Fitting a minibinder to the helices of cytochrome c556

A surface that mixes oily and charged side chains poses a chemical problem. Burying the oily ones is favorable, but covering a charge strips away its water, a cost that a polar partner may have to repay. The helical site on cytochrome c556 from Betaproteobacteria was such a surface, with leucines, alanines and a tyrosine lying among lysines, arginines and glutamates.

Target sequence: MTITKVVLGTSLVWLFAGPTAIAQDRKAEQAIKHRRAAFVLMSTYFSRLLQTVEGDRPFDPILVAKDAKLVEELSRLPWEGFAPGTERGDTRAKEEVWLDDEQFKRLTVELQARTSDLSKVAAGGNLARLKVAFEQTRDVCNACHKDFRKK

Starting minibinder, 65 residues long: MTEIERNLQRYQETAQLYALAQRVQRAFKESGQASEEDFAVIARVLRYLQSRMDEFVARMKAAAQ

A model of the two together, with the target as the first chain:
């Protein structure tokens, strides 16, 4: 009698196990970790460009071109991590990302356009032009942070 | 658009991002200036993008049944 009860209880639990709240929370956690990872990398290489623009690092045209290309490529990676259901958890994203998604998407497209131009300008090896392209890129970063990032 | 077509498009878009992240990882290996943290972080990006591609494949298989 005791053995029969254990077998039935175990079998019923396994038969009806679909996606659970735990599985959905894990997907959201992985998505948030992904976009944070992409932002960490983008910030790292954008900050190296800032050091050159501000004169804290000597202008090295080869390194600058490589770092700007990395920023361009990295700027394409975070957005896959902003699926619906990722509003909560270890995130600094405001709910407006999902509520005002047209403006958020417009800014992501503008960012990618600015980082592409930054990479092309950096390949040209002209510091004055690099400063202008860098500032234009930073303005889009700031616009997105103002509306869509928690303090 | 059908569910299969929608998931195929998402798969293709994600595959392009995966290839891009592989180019970033290769650039880190070639630069000599990438940190251990940089390698760990790009590896996380690659694992996540792979998991998304696998999910779209699974959705397409389920929709075809």
């Amino acid at each position: 009698m005791t053995i029969t009860k254990v077998v039935l209880g175990t079998s019923l639990v396994w038969l009806f196990a679909g996606p659970t709240a735990i599985a959905q929370d894990r997907k959201a956690e992985q998505a948030i970790k992904h976009r944070r990872a992409a932002f960490v990398l983008m910030s790292t290489y954008f900050s190296r460009l800032l050091q050159t623009v501000e004169g804290d690092r000597p202008f090295d045209p080869i390194l600058v071109a490589k770092d700007a290309k990395l920023v361009e490529e990295l700027s394409r990676l975070p957005w896959e991590g902003f699926a619906p259901g990722t509003e909560r958890g270890d995130t600094r994203a405001k709910e407006e990302v999902w509520l005002d998604d047209e403006q958020f998407k417009r800014l992501t497209v503008e960012l990618q356009a600015r980082t592409s131009d930054l990479s092309k300008v950096a390949a040209g090896g002209n510091l004055a032009r690099l400063k202008v392209a860098f500032e234009q890129t930073r303005d889009v970063c700031n616009a997105c942070h103002k509306d869509f990032r928690k303090k | 658009m059908t569910e299969i077509e929608r998931n195929l498009q998402r798969y293709q878009e994600t595959a392009q991002l995966y290839a891009l992240a592989q180019r970033v990882q290769r650039a880190f290996k070639e630069s000599g200036q990438a940190s251990e943290e940089d390698f760990a972080v790009i590896a996380r990006v690659l694992r996540y993008l792979q998991s998304r591609m696998d999910e779209f494949v699974a959705r397409m298989k389920a929709a075809a049944q």

The binder met this site with two helices and the loop between them. Every structure and every effect on binding described here came from computation, not experiment. Each mutant was made from the best design so far, the incumbent, and compared with it.

The first mutant changed the binder's Ala27 to Gln, and its interface was predicted to bind far better. In the first helix, alanine had only grazed the target's Leu70. Glutamine lay against that leucine and hydrogen-bonded to the target's Glu73. A longer side chain with a polar tip plausibly suited a spot where oily and charged residues adjoined. This mutant became the incumbent.

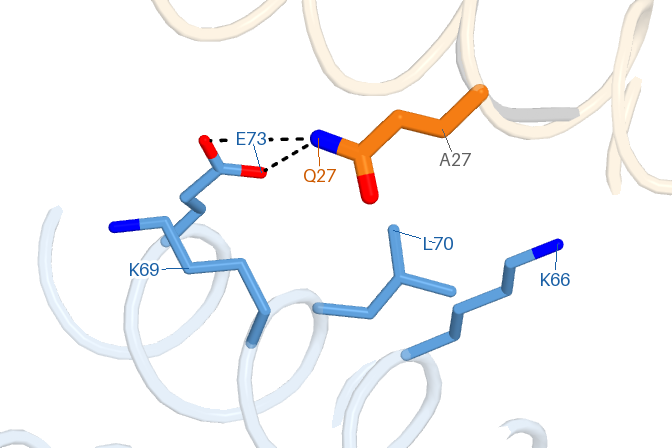
Ala27 to Gln near the target's Lys66, Lys69, Leu70 and Glu73, with the old side chain gray, the new one orange and target residues blue. In every panel, a dashed line is a polar contact in that particular model; only those that persist from model to model count as bonds in the text.

Swapping the neighboring Phe28 to Thr pushed predicted binding sharply downward. The ring had spanned the target's Leu41, Tyr45 and Leu70, and with threonine the complex could not be modelled reliably. A short, partly polar side chain probably left that hydrophobic patch poorly covered. Phe28 stayed.

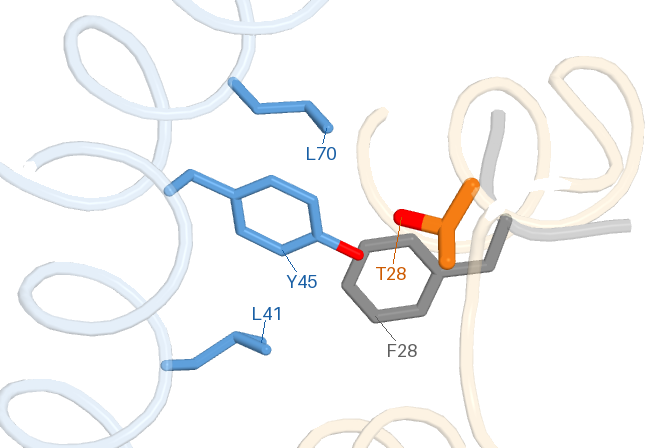
Phe28 to Thr beside the target's Leu41, Tyr45 and Leu70.

Leu20 to Trp was classed as strongly affinity-reducing in the prediction. This first-helix leucine had rested against the target's Glu73, Arg76 and Leu77. The mutant had no dependable placement, so the cause was uncertain, but a rigid double ring may have been too bulky to lie along the target helix.

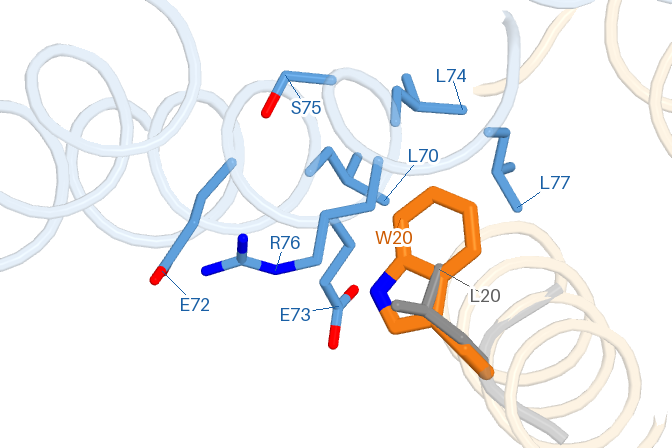
Leu20 to Trp, laid onto the earlier design's pose, with the target's stretch from Leu70 to Leu77.

For Arg23 to Asn together with Arg59 to Glu, the computed result was a large loss relative to the incumbent. Arg23, in the binder's first helix, had formed a salt bridge with the target's Glu73, while Arg59, in the second, had no lasting contact. The mutant could not be positioned with confidence. Losing the bridge was the likelier cause, although the two swaps were not separated.

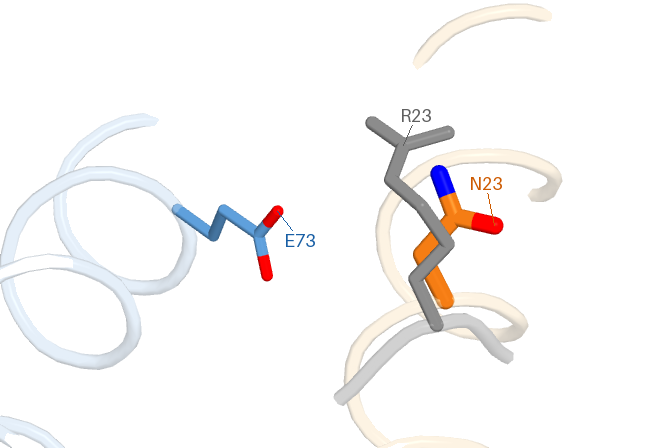
Arg23 to Asn near the target's Glu73.

The binder with Phe28 to Leu was predicted to match the incumbent. Leucine kept contact with the target's Tyr45 and Leu70 but gave up its Leu41. Set beside the threonine result, this suggested that the position needed a reasonably large hydrophobic group, though not necessarily an aromatic one. A tie did not displace the incumbent.

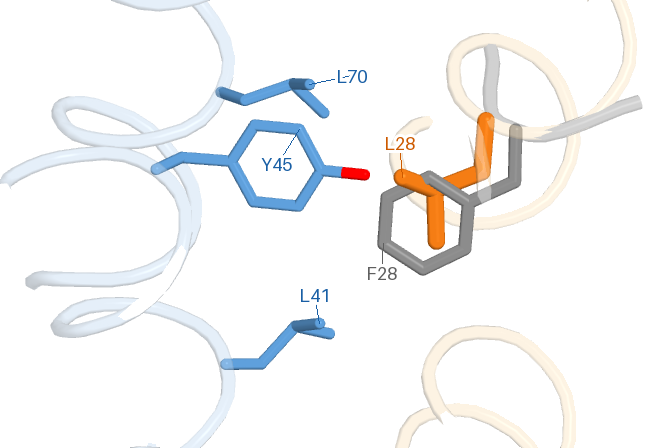
Phe28 to Leu with the target's Leu41, Tyr45 and Leu70.

Phe28 to Trp appeared in the model to impair binding severely. Tryptophan still touched the target's Leu41, Tyr45 and Leu70, but contacts vanished elsewhere: the binder's Ala21, Val24 and Gln27 lost the target's Leu77, Leu74 and Leu70, respectively. The larger ring may have propped the first helix away from the surface. A residue could evidently keep its own partners while costing its neighbors theirs.

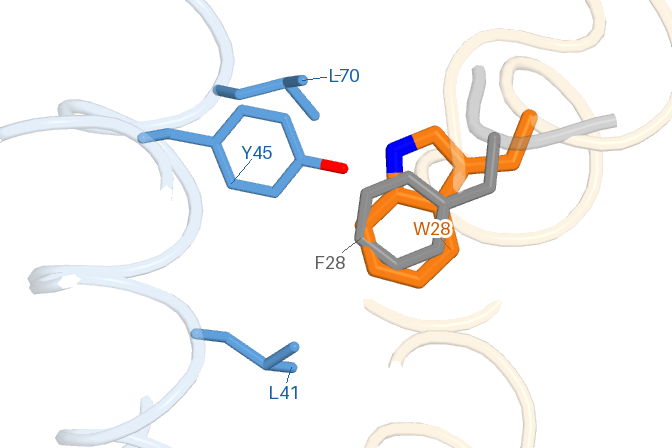
Phe28 to Trp against the target's Leu41, Tyr45 and Leu70.

With Ile42 to Val and Phe56 to Tyr, both in the second helix, the interface was predicted to bind far worse. Isoleucine had pressed against the target's Leu41, which the shorter valine hardly reached. Tyrosine gained a hydrogen bond to the target's Glu80, which phenylalanine had only brushed, but the binder's Arg10 lost its salt bridge to that same glutamate. Thinner packing, the exchange of polar partners or both could have been responsible.

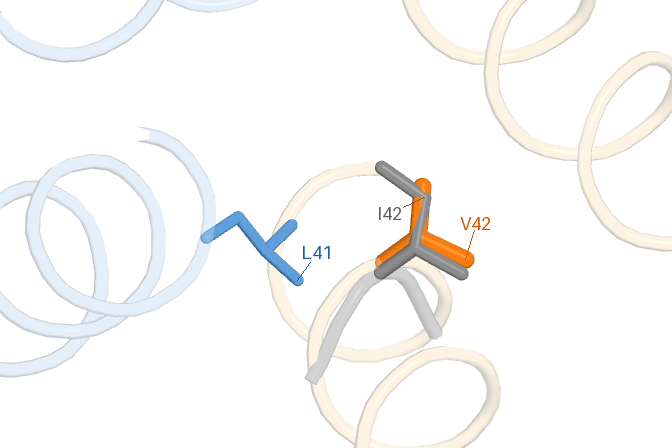
Ile42 to Val beside the target's Leu41.

Combining Asp38 to Arg with Ile42 to Val drove computed binding steeply downward. Asp38, early in the second helix, had touched the target's Leu41 and Tyr45 and hydrogen-bonded to the tyrosine. No trustworthy complex emerged for the mutant. Arginine would have replaced a small hydrogen-bond acceptor with a long cation near the target's Arg48, but the accompanying valine, now present in two losing mutants, was also suspect.

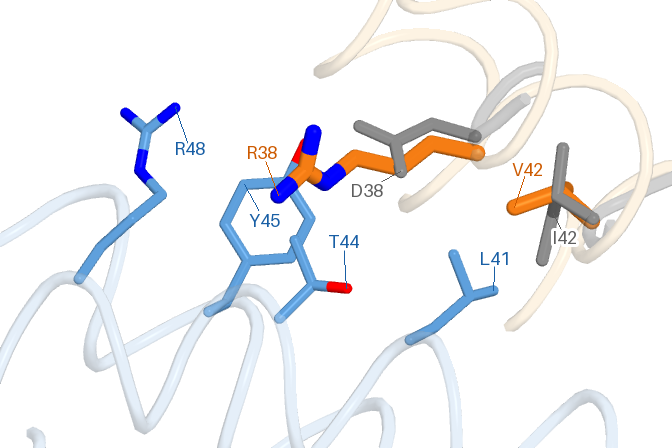
Asp38 to Arg and Ile42 to Val, laid onto the earlier design's pose, with the target's Leu41, Thr44, Tyr45 and Arg48.

The prediction for Arg44 to Phe was affinity-enhancing. This second-helix arginine had lain against the target's Lys33 and Ala37, putting one positive side chain beside another. Phenylalanine settled against the target's Gln30, Lys33 and His34. The gain may have come from removing the like charge while offering a nonpolar surface to the carbon portions of those residues. The new incumbent carried Gln27 and Phe44.

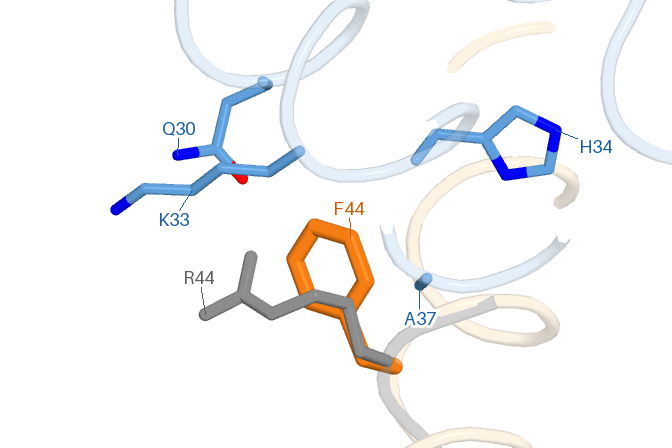
Arg44 to Phe among the target's Gln30, Lys33, His34 and Ala37.

For Ile42 to Trp paired with Tyr48 to Asn, the modelled result was a heavy loss against the incumbent. Ile42 had contacted the target's Leu41, and Tyr48, further along the second helix, had covered the target's Gln30, Ala31 and His34. The mutant's position on the target was unresolved. Tryptophan may have crowded the interface, but this pair could not distinguish crowding from the effect of replacing the tyrosine.

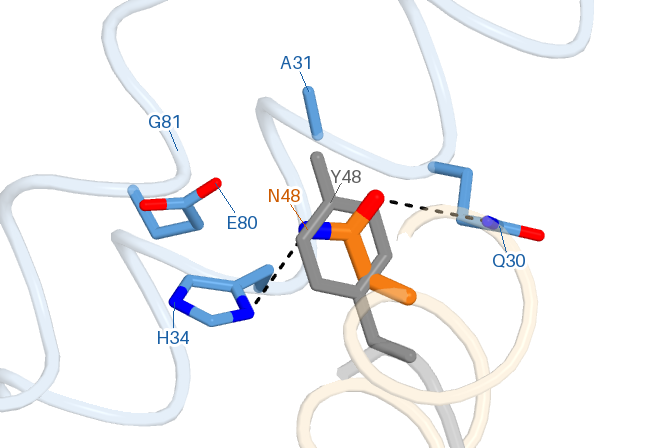
Tyr48 to Asn near the target's Gln30, Ala31, His34, Glu80 and Gly81.

The binder with Leu20 to Arg and Val41 to Leu was predicted to outbind the incumbent. Arg20 gave up the target's Leu77 and kept Glu73 and Arg76, forming a salt bridge with the glutamate while bringing its charge close to the target's arginine. In the second helix, the binder's new Leu41 retained valine's contacts with the target's Ala37 and Leu41 and also reached the target's Val40. One swap thus made an electrostatic trade and the other widened a hydrophobic contact. This mutant alone could not divide the credit, and both swaps entered the incumbent.

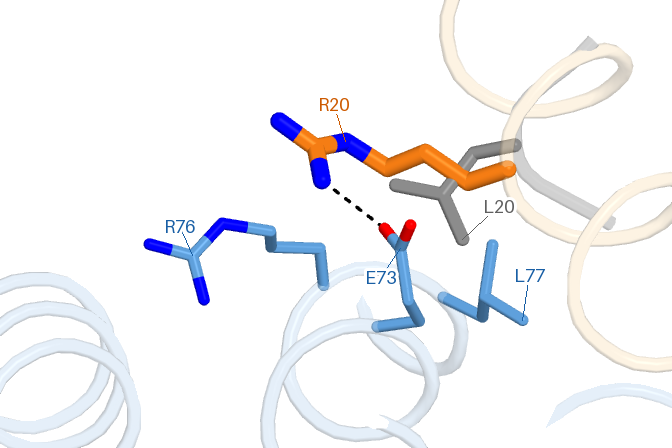
Leu20 to Arg with the target's Glu73, Arg76 and Leu77.

Val24 to Asn appeared to weaken predicted binding greatly. Valine had sat in the first helix against the target's Leu70, Glu73 and Leu74, and the mutant yielded no convincing bound arrangement. Asparagine is not much larger, so polarity was the more plausible problem: an amide buried beside two leucines would lose its water with little in return.

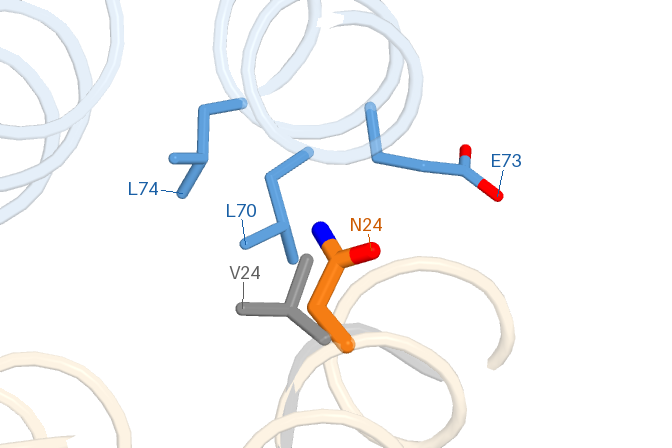
Val24 to Asn, laid onto the earlier design's pose, with the target's Leu70, Glu73 and Leu74.

With Phe28 to Val and Asp38 to Asn, the interface was computed to bind worse. Of the ring's three target partners, valine kept only Tyr45. Asn38 still touched the target's Leu41 but lost both the packing and the hydrogen bond with Tyr45. The binder's Gln27, which in the incumbent lay against the target's Lys66 and hydrogen-bonded to its backbone, also let go of that lysine. Both swaps thinned the coverage of one patch, and either could have contributed.

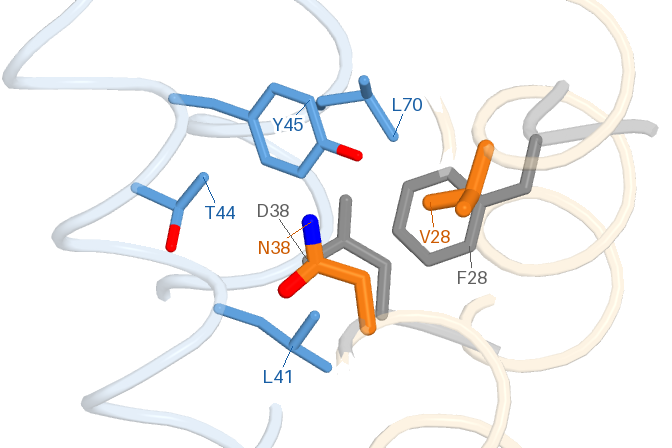
Phe28 to Val and Asp38 to Asn beside the target's Leu41, Thr44, Tyr45 and Leu70.

Phe44 to Leu together with Tyr48 to Gly moved predicted binding essentially nowhere. Leu44 touched the target's Ala37 in place of Gln30, Lys33 and His34. Glycine only skimmed the target's Gln30 and His34, where tyrosine had contacted those two, Ala31 and Glu80. Meanwhile, the binder's Val45 gained the target's Ala37 and Ala38, and the binder's Ala21 gained the target's Leu77, though Gln27 lost its packing against the target's Lys66.

A small resettling may have offset the missing rings. Neither seemed indispensable, which cast more suspicion on Trp42 in the earlier pair and suggested that shedding the charge at position 44 had mattered more than adding a ring. The incumbent stood.

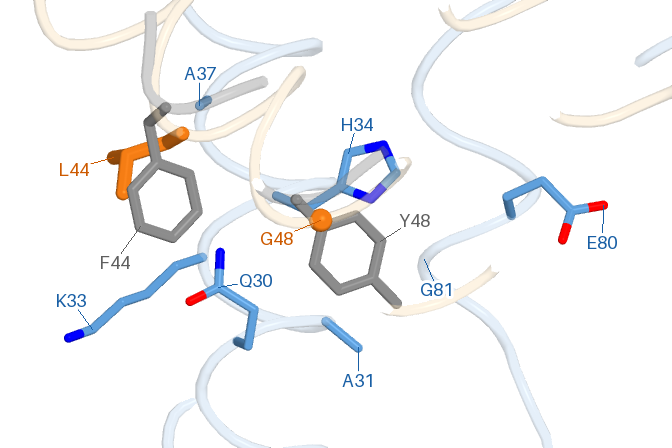
Phe44 to Leu and Tyr48 to Gly with the target's Gln30, Ala31, Lys33, His34, Ala37 and Glu80.

The mutant returning Arg20 to Leu was classed as affinity-neutral in the model. Leucine gave up the salt bridge to the target's Glu73, but escaped the like charge of Arg76 and recovered Leu77. The binder's Ala21 also reached that leucine, and Gln27 switched from the target's Lys66 to a hydrogen bond with Glu73. Because this mutant kept the binder's Leu41 and still held level, Val41 to Leu was the likely source of the earlier paired gain. Arg20 remained in the incumbent.

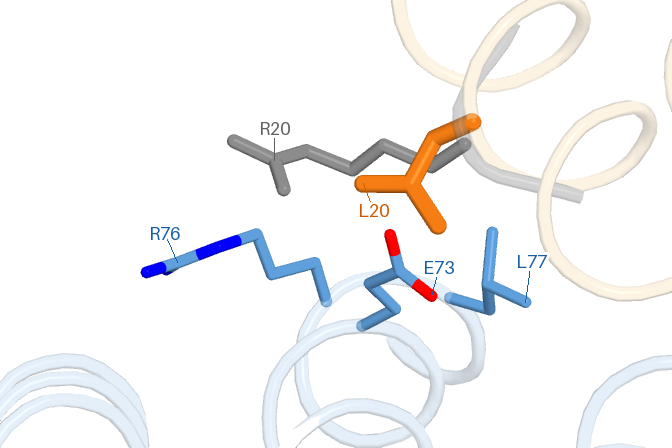
Arg20 to Leu beside the target's Glu73, Arg76 and Leu77.

For Leu17 to Asp, the computed result was parity with the incumbent. This first-helix leucine had touched the target's Arg76 and Leu77. Aspartate kept Leu77 and came near the like charge of the target's Glu80, while the binder's Arg52 gained packing against that glutamate. The contacts did not clearly explain the tolerance. The swap was not kept.

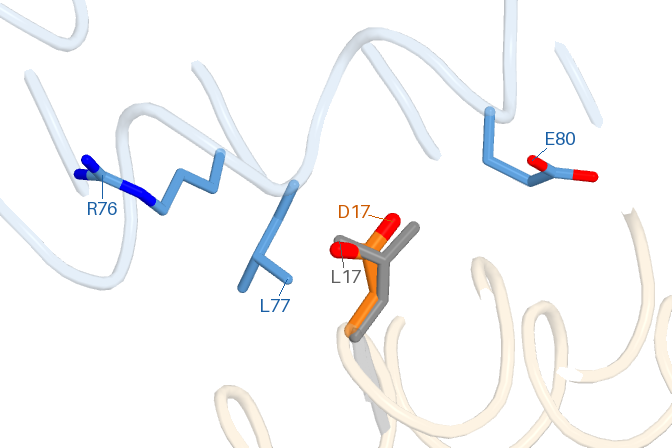
Leu17 to Asp near the target's Arg76, Leu77 and Glu80.

The binder with Gln27 to Ala and Gln33 to Asp was expected to bind about as well as the incumbent. Alanine lost the packing and backbone hydrogen bond with the target's Lys66 and scarcely met Leu70. In the binder's loop, Asp33 replaced glutamine's hydrogen bond to the target's Arg48 with salt bridges to both Arg48 and Lys66. Given how much Gln27 had helped earlier, the new bridges may have paid for its removal, but Asp33 was never tried alone. Neither swap was carried forward.

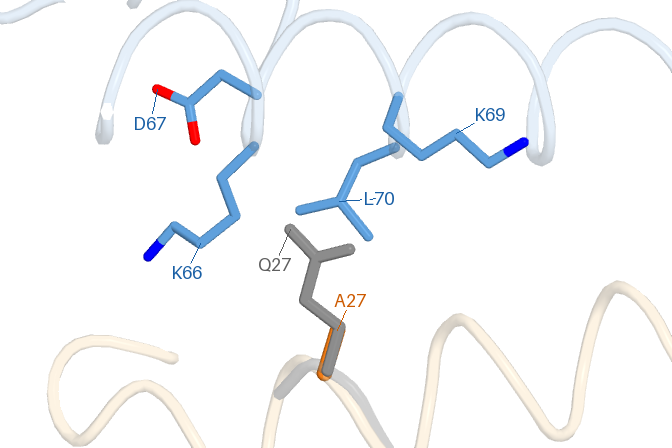
Gln27 to Ala with the target's Lys66, Asp67, Lys69 and Leu70.

The best design overall therefore carried Ala27 to Gln, Arg44 to Phe, Leu20 to Arg and Val41 to Leu. It was predicted to bind far better than the start, with a confidently modelled interface.

Final sequence: MTEIERNLQRYQETAQLYARAQRVQRQFKESGQASEEDFALIAFVLRYLQSRMDEFVARMKAAAQ

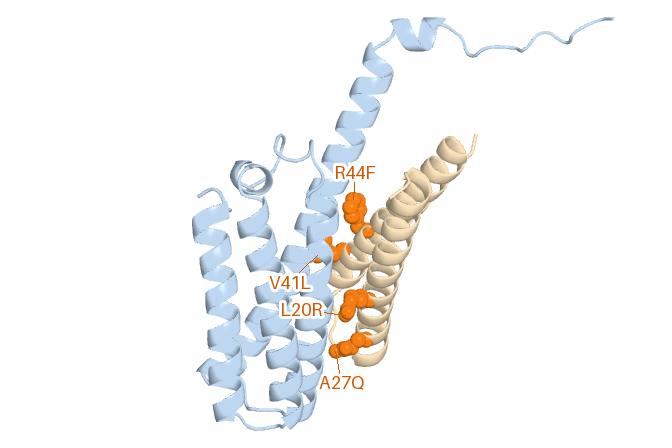
The final complex, with the target pale blue, the binder pale orange and the side chains that differ from the start shown as orange spheres.

The predictions favored a well-fitted hydrophobic center over the target's Leu41, Tyr45, Leu70 and Leu74. On the binder, that meant a small nonpolar residue such as Val24, phenylalanine or leucine at position 28, and probably leucine at 41 to reach the target's Val40. The binder's Ile42, Asp38 and Arg23 seemed worth keeping, although each was changed only alongside another swap.

Around that center, the predictions favored side chains suited to the target's charges: glutamine at binder position 27, within reach of the target's Lys66 or Glu73, and an uncharged, hydrophobic residue at 44 beside the target's Lys33. Binder positions 17 and 48 showed some latitude, and 20 accepted leucine or arginine. The choices to avoid were tryptophan at 20 or 28, and possibly at 42, a short side chain at 28, and a polar one at 24.